Target, a DUF503 domain-containing protein from Actinomycetota: MKSLATKRAQEGTMFVGVARYDLRLPDCASLKDKRSVVRTLQSALQQKFRCAVAEVEHQDLRQRATVGVSVIADTVFHAKRMLSEVERRVEIHPGVELLHASVNVLSPEDA

Starting binder, a nanobody numbered sequentially along its chain: DVQLVESGGGLVQPGGSLRLSCAASESIFKGRAMAWYRQGPGEQRELVAVIYVSGLTLYADSVKGRFTISRDNAKNMVYLLMSNLRPEDTAVYYCNRMSRKPWGQGTQVTVSS

Here is the predicted structure of the unmutated complex.
Amino acid sequence: MKSLATKRAQEGTMFVGVARYDLRLPDCASLKDKRSVVRTLQSALQQKFRCAVAEVEHQDLRQRATVGVSVIADTVFHAKRMLSEVERRVEIHPGVELLHASVNVLSPEDA
Amino acid sequence: DVQLVESGGGLVQPGGSLRLSCAASESIFKGRAMAWYRQGPGEQRELVAVIYVSGLTLYADSVKGRFTISRDNAKNMVYLLMSNLRPEDTAVYYCNRMSRKPWGQGTQVTVSS
């Protein structure tokens, strides 16, 4: 076990973990069906992880969605740990197939 | 037919290294977190390491710092690099998505005492 008395690397005390999940929704026959599945996923993520969630791409497609997620943490490690749990929840959600996932951890000062 | 093929096991001395490989069908691999499990003699199958689609990883405490999981999404391959092997690492190693079925035949790792 190591002490993390970090110096310069953690000068900012807040990190934002961001993820993009590209999804296929093979059973949706209409945009109404798709919106129902995506809203149910968003609610489940928000309730379990208290994260910000939005559909960020492919809003006009019946069988595709890109869902963006952000979490706030005090370390890069904690942000990544939270996002691994989010990704698992996305993977097992009924009616979606995870096509691609990306993760990044940002400091607000990098904006 | 065959959906998961583990390979790379063998007999190795304590402190040695092995690299396990797993070839998975696209239907098992695509869009799924992949994991290595192991089952020792008379034991239940236990999770060893996970790698998510995003590349995030998790490890069992017993293997942290010694094992490294990786994946090649283009080839539908998962790997486990095992270093500093111990007799208690002796087991059949299985690769799978984090759901339970189907299982491959596994690959035997034996760390000789």
């Amino acid at each position: 076990m190591k002490s993390l008395a970090t110096k310069r690397a953690q000068e900012g005390t807040m990190f934002v973990g961001v993820a993009r999940y590209d999804l296929r929704l093979p059973d949706c026959a209409s945009l109404k069906d798709k919106r129902s599945v995506v809203r149910t996923l968003q609610s489940a993520l928000q309730q379990k992880f208290r994260c910000a969630v939005a559909e960020v791409e492919h809003q006009d497609l019946r069988q595709r969605a890109t869902v963006g997620v952000s979490v706030i943490a005090d370390t890069v490690f904690h942000a990544k740990r939270m996002l691994s749990e989010v990704e698992r929840r996305v993977e097992i959600h009924p009616g979606v197939e995870l096509l691609h996932a990306s993760v990044n951890v940002l400091s607000p000062e990098d904006a | 037919d065959v959906q998961l093929v583990e390979s790379g096991g063998g007999l190795v001395q304590p402190g040695g290294s092995l690299r396990l490989s797993c070839a998975a069908s696209e239907s098992i691999f695509k869009g799924r977190a992949m994991a290595w499990y192991r089952q020792g003699p008379g034991e239940q199958r236990e999770l060893v390491a996970v790698i998510y689609v995003s590349g995030l990883t998790l490890y069992a405490d017993s293997v942290k710092g010694r094992f490294t999981i990786s994946r090649d999404n283009a080839k539908n391959m998962v790997y486990l690099l095992m270093s500093n092997l111990r007799p208690e690492d002796t087991a059949v190693y299985y690769c799978n998505r984090m759901s339970r079925k189907p299982w491959g035949q596994g690959t035997q790792v034996t760390v000789s005492s």

The site combined a helical surface of the target, including Lys80, Arg81, Leu83, Ser84, Glu87, Arg88 and Glu91, with strand residues between Leu98 and Val103. The nanobody reached it through all three loops, with most contacts coming from CDR2. All structures and changes in binding described here were computed, and none was measured experimentally. Each design was built on the baseline, the best sequence so far.

## Design 1: Positions 33 and 58

Ala33Lys changed a CDR1 residue whose backbone hydrogen-bonded to target Glu91, while Leu58Tyr changed a CDR2 residue resting against target Arg81. The modelled interaction became far weaker, with no reliable binding pose. Either larger side chain may have crowded the interface.

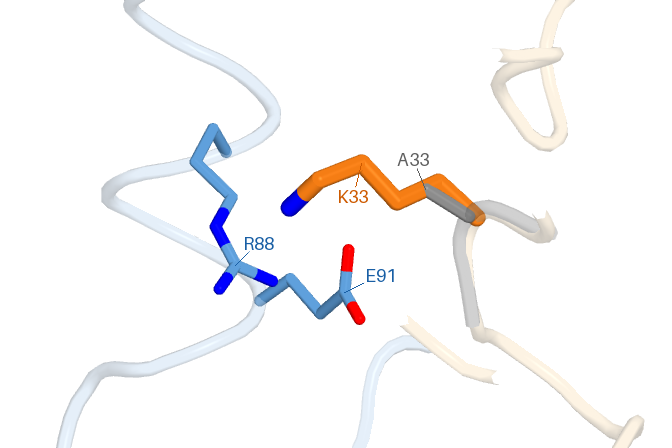
Ala33Lys is overlaid on the baseline pose near target Arg88 and Glu91, with the old side chain gray, the new one orange and target residues blue. The close-ups each come from a single predicted structure, whose polar contacts are dashed; a bond that most other predictions lack is treated as absent in the text.

## Design 2: Positions 33, 52 and 54

Ala33Val was combined with Tyr52Asn and Ser54His. Tyr52 had lain against target Ser84, Glu87 and Arg88. Ser54 had hydrogen-bonded to target Glu87 through backbone and side chain, and touched target Ala101 and Val103.

By the model, this design was much less likely to bind, and its placement was uncertain. Losing the aromatic ring or the serine hydroxyl could each have contributed.

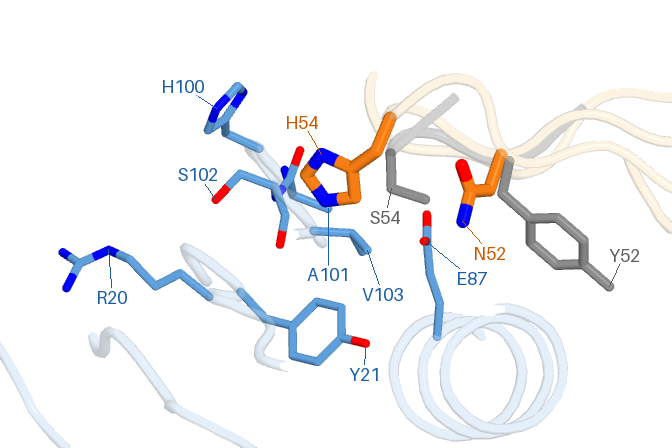
Tyr52Asn and Ser54His are overlaid on the baseline pose near target Glu87, Ala101 and Val103.

## Design 3: Positions 52 and 53

Tyr52Phe removed the hydroxyl from the ring lying on the target helix. Val53Leu lengthened a residue that touched target Leu98, His100 and Ala101 and hydrogen-bonded to target Glu87 through its backbone. The modelled interaction grew stronger, and this design became the baseline.

Phe52 kept all of the tyrosine's contacts, suggesting that the hydroxyl was dispensable. Leu53 lost only the contact with target Ala101. A better hydrophobic fit was possible, but the contacts did not explain the gain.

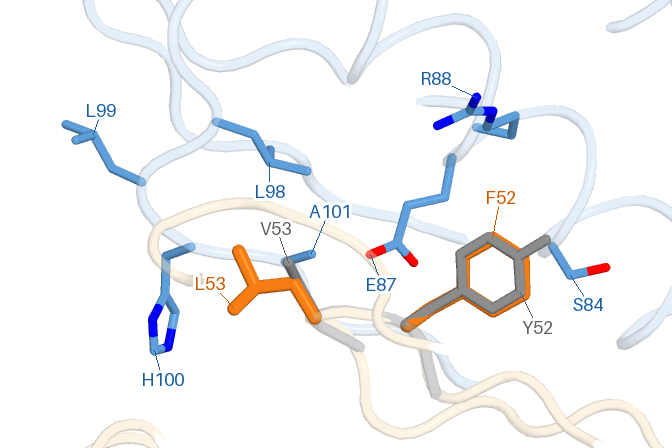
Tyr52Phe and Val53Leu are shown with target Ser84, Glu87, Arg88, Leu98 and His100.

## Design 4: Positions 33 and 54

Ala33Val and Ser54Thr placed branched side chains at the residues bonded to target Glu91 and Glu87, respectively. Predicted binding fell sharply, leaving no dependable pose. Threonine retains a hydroxyl, so added bulk at one or both positions was the likelier cause.

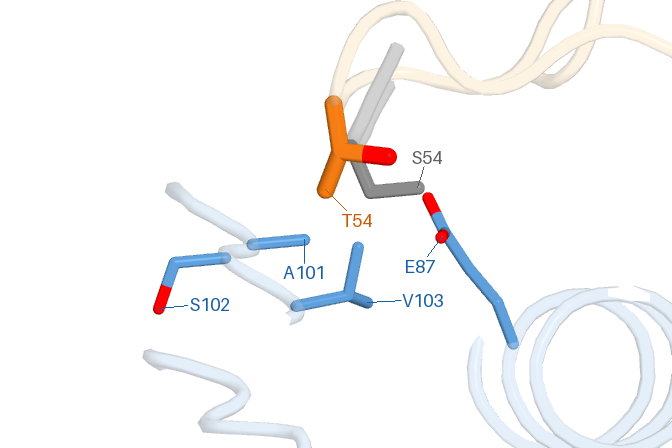
Ser54Thr is overlaid on the baseline pose beside target Glu87, Ala101 and Val103.

## Design 5: Positions 31 and 52

Gly31Ser added a side chain where the binder only grazed target Glu91 and Leu98, and Phe52Gln replaced the ring on the target helix. The model judged this design far less likely to bind.

Ser31 hydrogen-bonded to target Glu97 and the backbone of target Leu98, and Gln52 to both backbone and side chain of target Ser84. However, neither Gln52 nor binder Met98 now packed against target Arg88. The new hydrogen bonds apparently could not replace that packing, although losing glycine's flexibility may also have mattered.

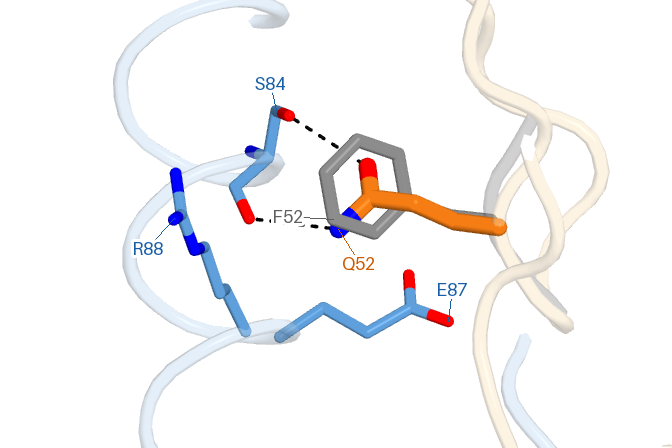
Phe52Gln is shown with target Ser84, Glu87 and Arg88.

## Design 6: Positions 31, 54 and 58

Gly31Leu and Leu58Glu altered marginal contacts, since Leu58 now only brushed target Arg81 and Ser84. Ser54Asp replaced a hydrogen-bond partner of target Glu87. A much weaker modelled interaction followed, without a credible pose. Aspartate would be expected to repel Glu87, though its effect was not isolated.

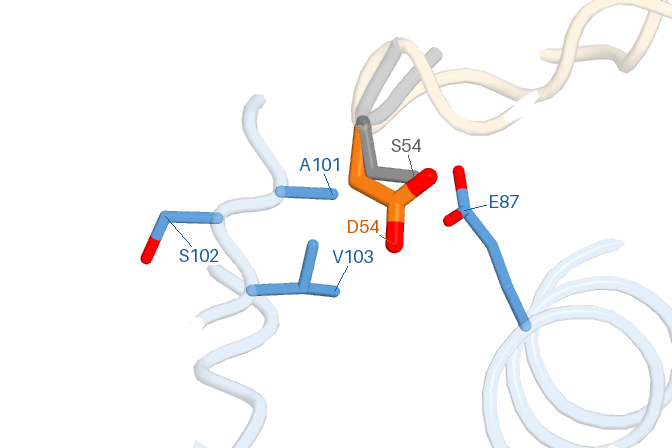
Ser54Asp is overlaid on the baseline pose beside target Glu87, Ala101 and Val103.

## Design 7: Positions 31, 54 and 58

Gly31Val, Ser54Leu and Leu58Trp put larger hydrophobic residues at the same two marginal positions and beside target Glu87. Binding became far less likely, by the model, which found no convincing arrangement. Leucine could not supply the serine's side-chain hydrogen bond, and any of the three may have been too bulky.

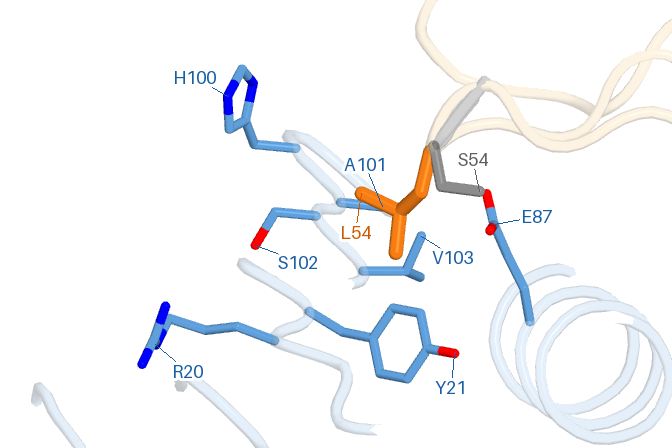
Ser54Leu is overlaid on the baseline pose near target Glu87, Ala101 and Val103.

## Design 8: Positions 52, 53 and 58

Phe52Arg changed the ring against target Arg88, Leu53Ala shortened the side chain against target Leu98 and His100, and Leu58Tyr enlarged a peripheral residue. The modelled interaction weakened greatly, and the pose was unresolved. Hydrophobic packing was probably lost, and Arg52 may have brought positive charge too near target Arg88.

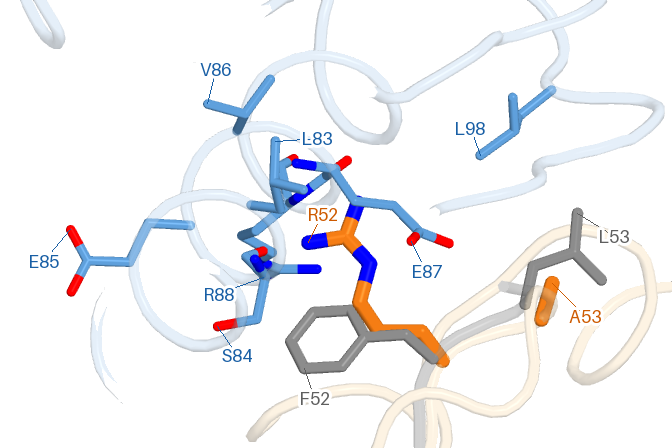
Phe52Arg and Leu53Ala are overlaid on the baseline pose near target Glu87, Arg88 and Leu98.

## Design 9: Positions 31 and 32

Gly31Asn changed the glycine at the edge of the site, and Arg32Phe replaced a residue that formed a salt bridge with target Glu91 in the baseline. This pair was much less likely to bind, by the model, and had no trustworthy pose. Phenylalanine could not maintain the charge pairing, but every design replacing Gly31 had also fared badly.

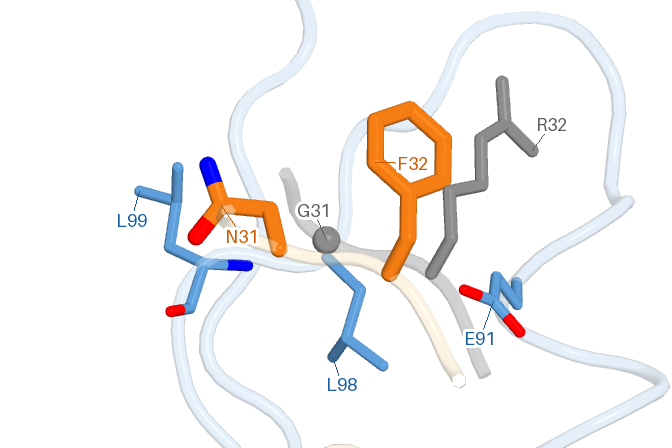
Gly31Asn and Arg32Phe are shown with target Glu91, Leu98 and Leu99.

## Design 10: Positions 56 and 98

Leu56Ile reshaped a residue nestled among target Lys80, Leu83, Ser84 and Val103. Met98Tyr changed the CDR3 residue against target Arg88. The modelled interaction was essentially unchanged, and the baseline stayed.

Both new residues kept their predecessors' partners, suggesting that similar packing was available to them. Binder Leu58 settled against target Arg81, while Phe52 lost its packing with target Arg88.

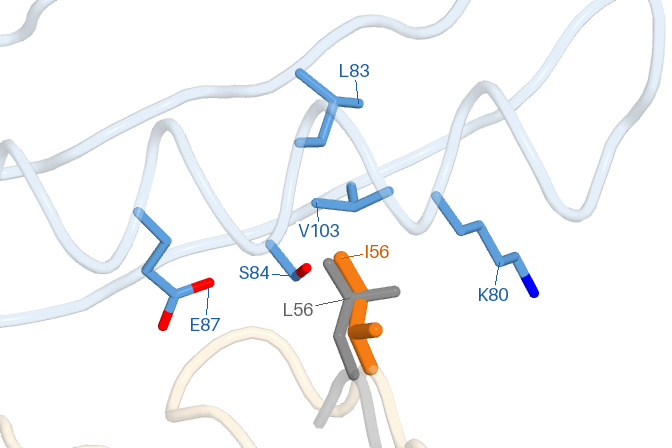
Leu56Ile is shown with target Lys80, Leu83, Ser84 and Val103.

## Design 11: Positions 52, 53 and 98

Phe52Tyr and Leu53Val restored the starting residues against the target's helix and strand, while Met98Ile changed the contact with target Arg88. The design was about as likely to bind as the baseline, by the model, and was not adopted.

Val53 regained target Ala101, and Ile98 packed against target Arg88, which Tyr52 no longer did. Either Ile98 offset the reversions or the advantage of Phe52 and Leu53 was modest.

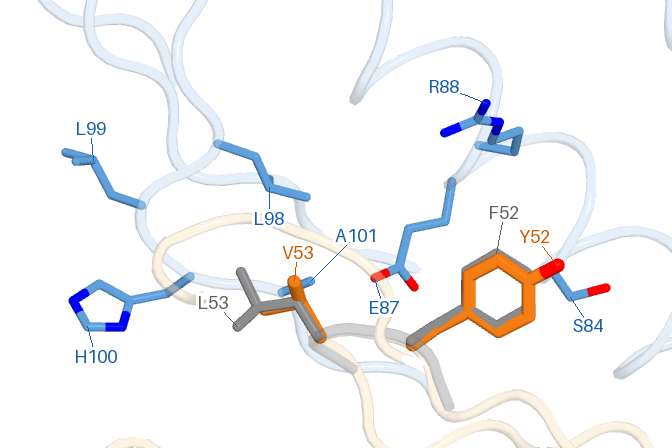
Phe52Tyr and Leu53Val are shown with target Ser84, Glu87, Leu98, His100 and Ala101.

## Design 12: Positions 54 and 56

Ser54Leu removed the hydroxyl bonded to target Glu87, and Leu56Gly removed the side chain touching target Leu83 and Val103. Predicted binding dropped steeply, with no well-defined pose. The pair probably sacrificed both a polar anchor and neighboring hydrophobic packing.

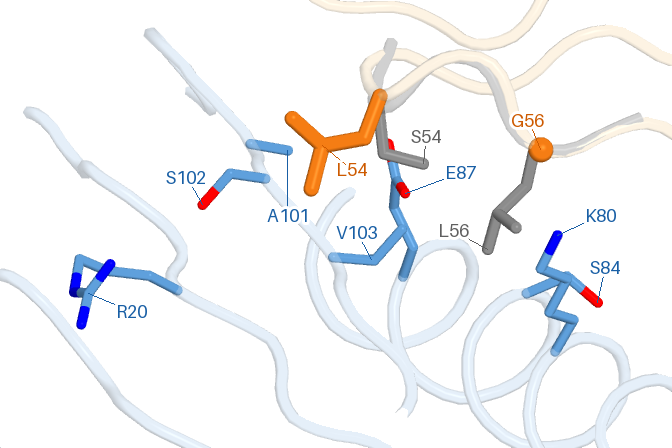
Ser54Leu and Leu56Gly are overlaid on the baseline pose near target Lys80, Glu87 and Val103.

## Design 13: Positions 52 and 56

Phe52Lys and Leu56Ser replaced the hydrophobic residues flanking target Ser84. The modelled interaction was far weaker, and the binder could not be placed reliably. A flexible, charged lysine and a small serine presumably covered this helix poorly.

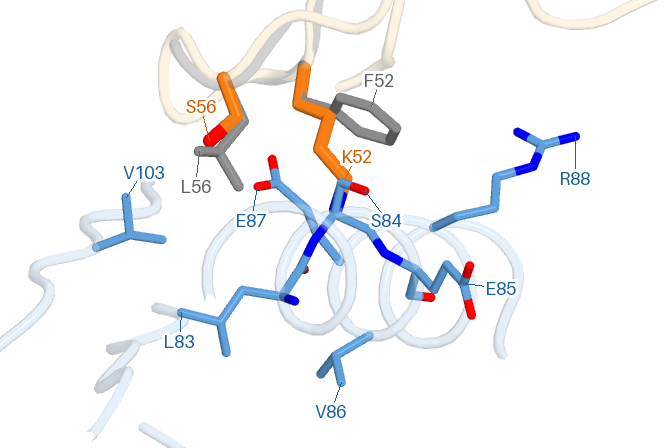
Phe52Lys and Leu56Ser are overlaid on the baseline pose near target Leu83, Ser84, Arg88 and Val103.

## Design 14: Positions 33, 98 and 99

Ala33Ser added a hydroxyl beside target Glu91, Met98Tyr changed the residue against target Arg88, and Ser99Gly trimmed one with no steady contact. By the model, this design was more likely to bind, and it became the baseline.

Ser33 kept the backbone hydrogen bond to target Glu91 and added one from its side chain. Tyr98 packed against target Arg88 and gained a backbone hydrogen bond to it, while Gly99 just grazed it. Tyr98 had lacked that bond in Design 10, so it may have depended on Ser33 or on a more flexible loop.

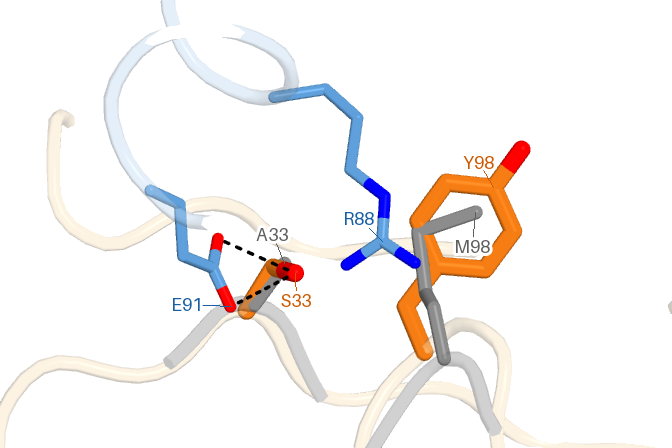
Ala33Ser and Met98Tyr are shown with target Arg88 and Glu91.

## Design 15: Positions 54 and 56

Ser54Tyr and Leu56Trp introduced large rings where the binder met target Glu87, Leu83 and Val103. The modelled interaction became much weaker, and no clear pose emerged. The space between helix and strand was probably too narrow for one or both.

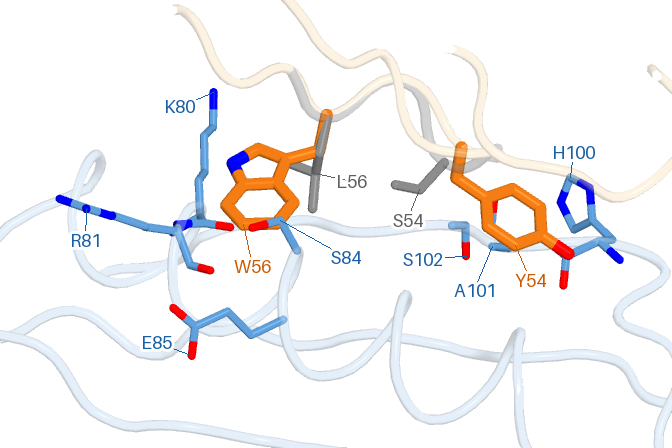
Ser54Tyr and Leu56Trp are overlaid on the baseline pose near target Lys80, Ser84 and Ala101.

## Design 16: Positions 33 and 53

Ser33Ala removed the hydroxyl bonded to target Glu91, and Leu53Val shortened the residue against target Leu98 and His100. The design was less likely to bind, by the model, so the baseline stayed.

Val53 again reached target Ala101, but Ala33 kept only its backbone bond, and binder Tyr98 lost its hydrogen bond to target Arg88. This suggested that Ser33 supported both bonds, although Leu53Val may have contributed to the decline.

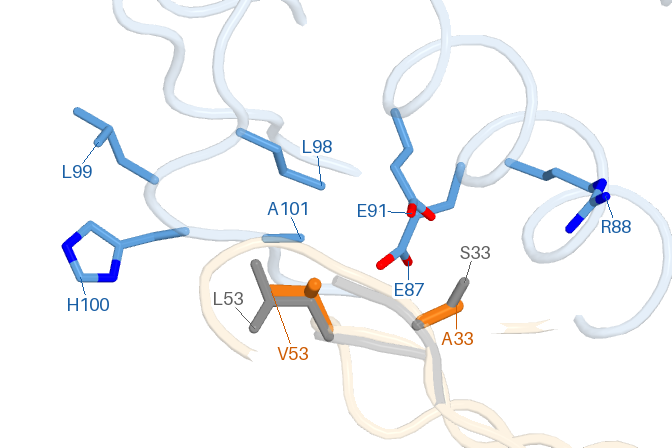
Ser33Ala and Leu53Val are shown with target Glu87, Arg88, Glu91, Leu98 and His100.

## What the target favored

Design 14 was the best overall, carrying Ala33Ser, Tyr52Phe, Val53Leu, Met98Tyr and Ser99Gly. Its modelled interaction was far stronger than the starting nanobody's, although the interface was predicted with only moderate confidence.

Final sequence: DVQLVESGGGLVQPGGSLRLSCAASESIFKGRSMAWYRQGPGEQRELVAVIFLSGLTLYADSVKGRFTISRDNAKNMVYLLMSNLRPEDTAVYYCNRYGRKPWGQGTQVTVSS

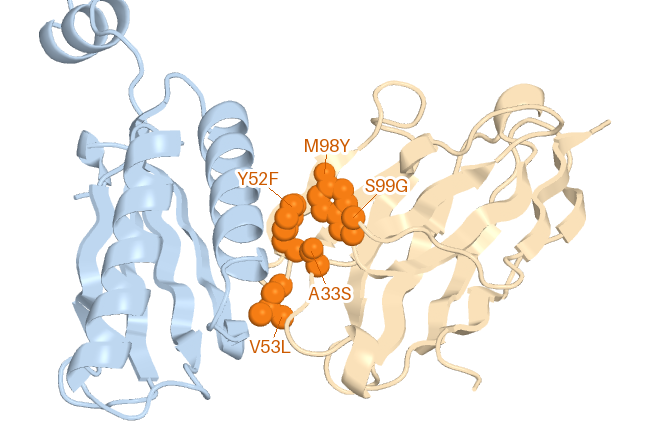
The final complex is shown with the target pale blue, the binder pale orange and side chains differing from the start as orange spheres.

The predictions favored small hydrogen-bond donors facing the target's glutamates: Ser33 at Glu91 and Ser54 at Glu87. Around these, they favored an aromatic ring at binder position 52 on the helix, a branched aliphatic residue at 53 against the strand, and leucine or isoleucine at 56 against target Leu83 and Val103. Binder position 98 accepted several large, uncharged side chains against target Arg88, with tyrosine doing best in company with Ser33 and Gly99.

Because substitutions always came in groups, the warnings applied to combinations. The predictions disfavored designs that replaced binder Ser54, Gly31 or Arg32, put valine or lysine at 33, removed the ring at 52, placed a tiny or very bulky residue at 56, or exchanged Leu58 for an aromatic or acidic one.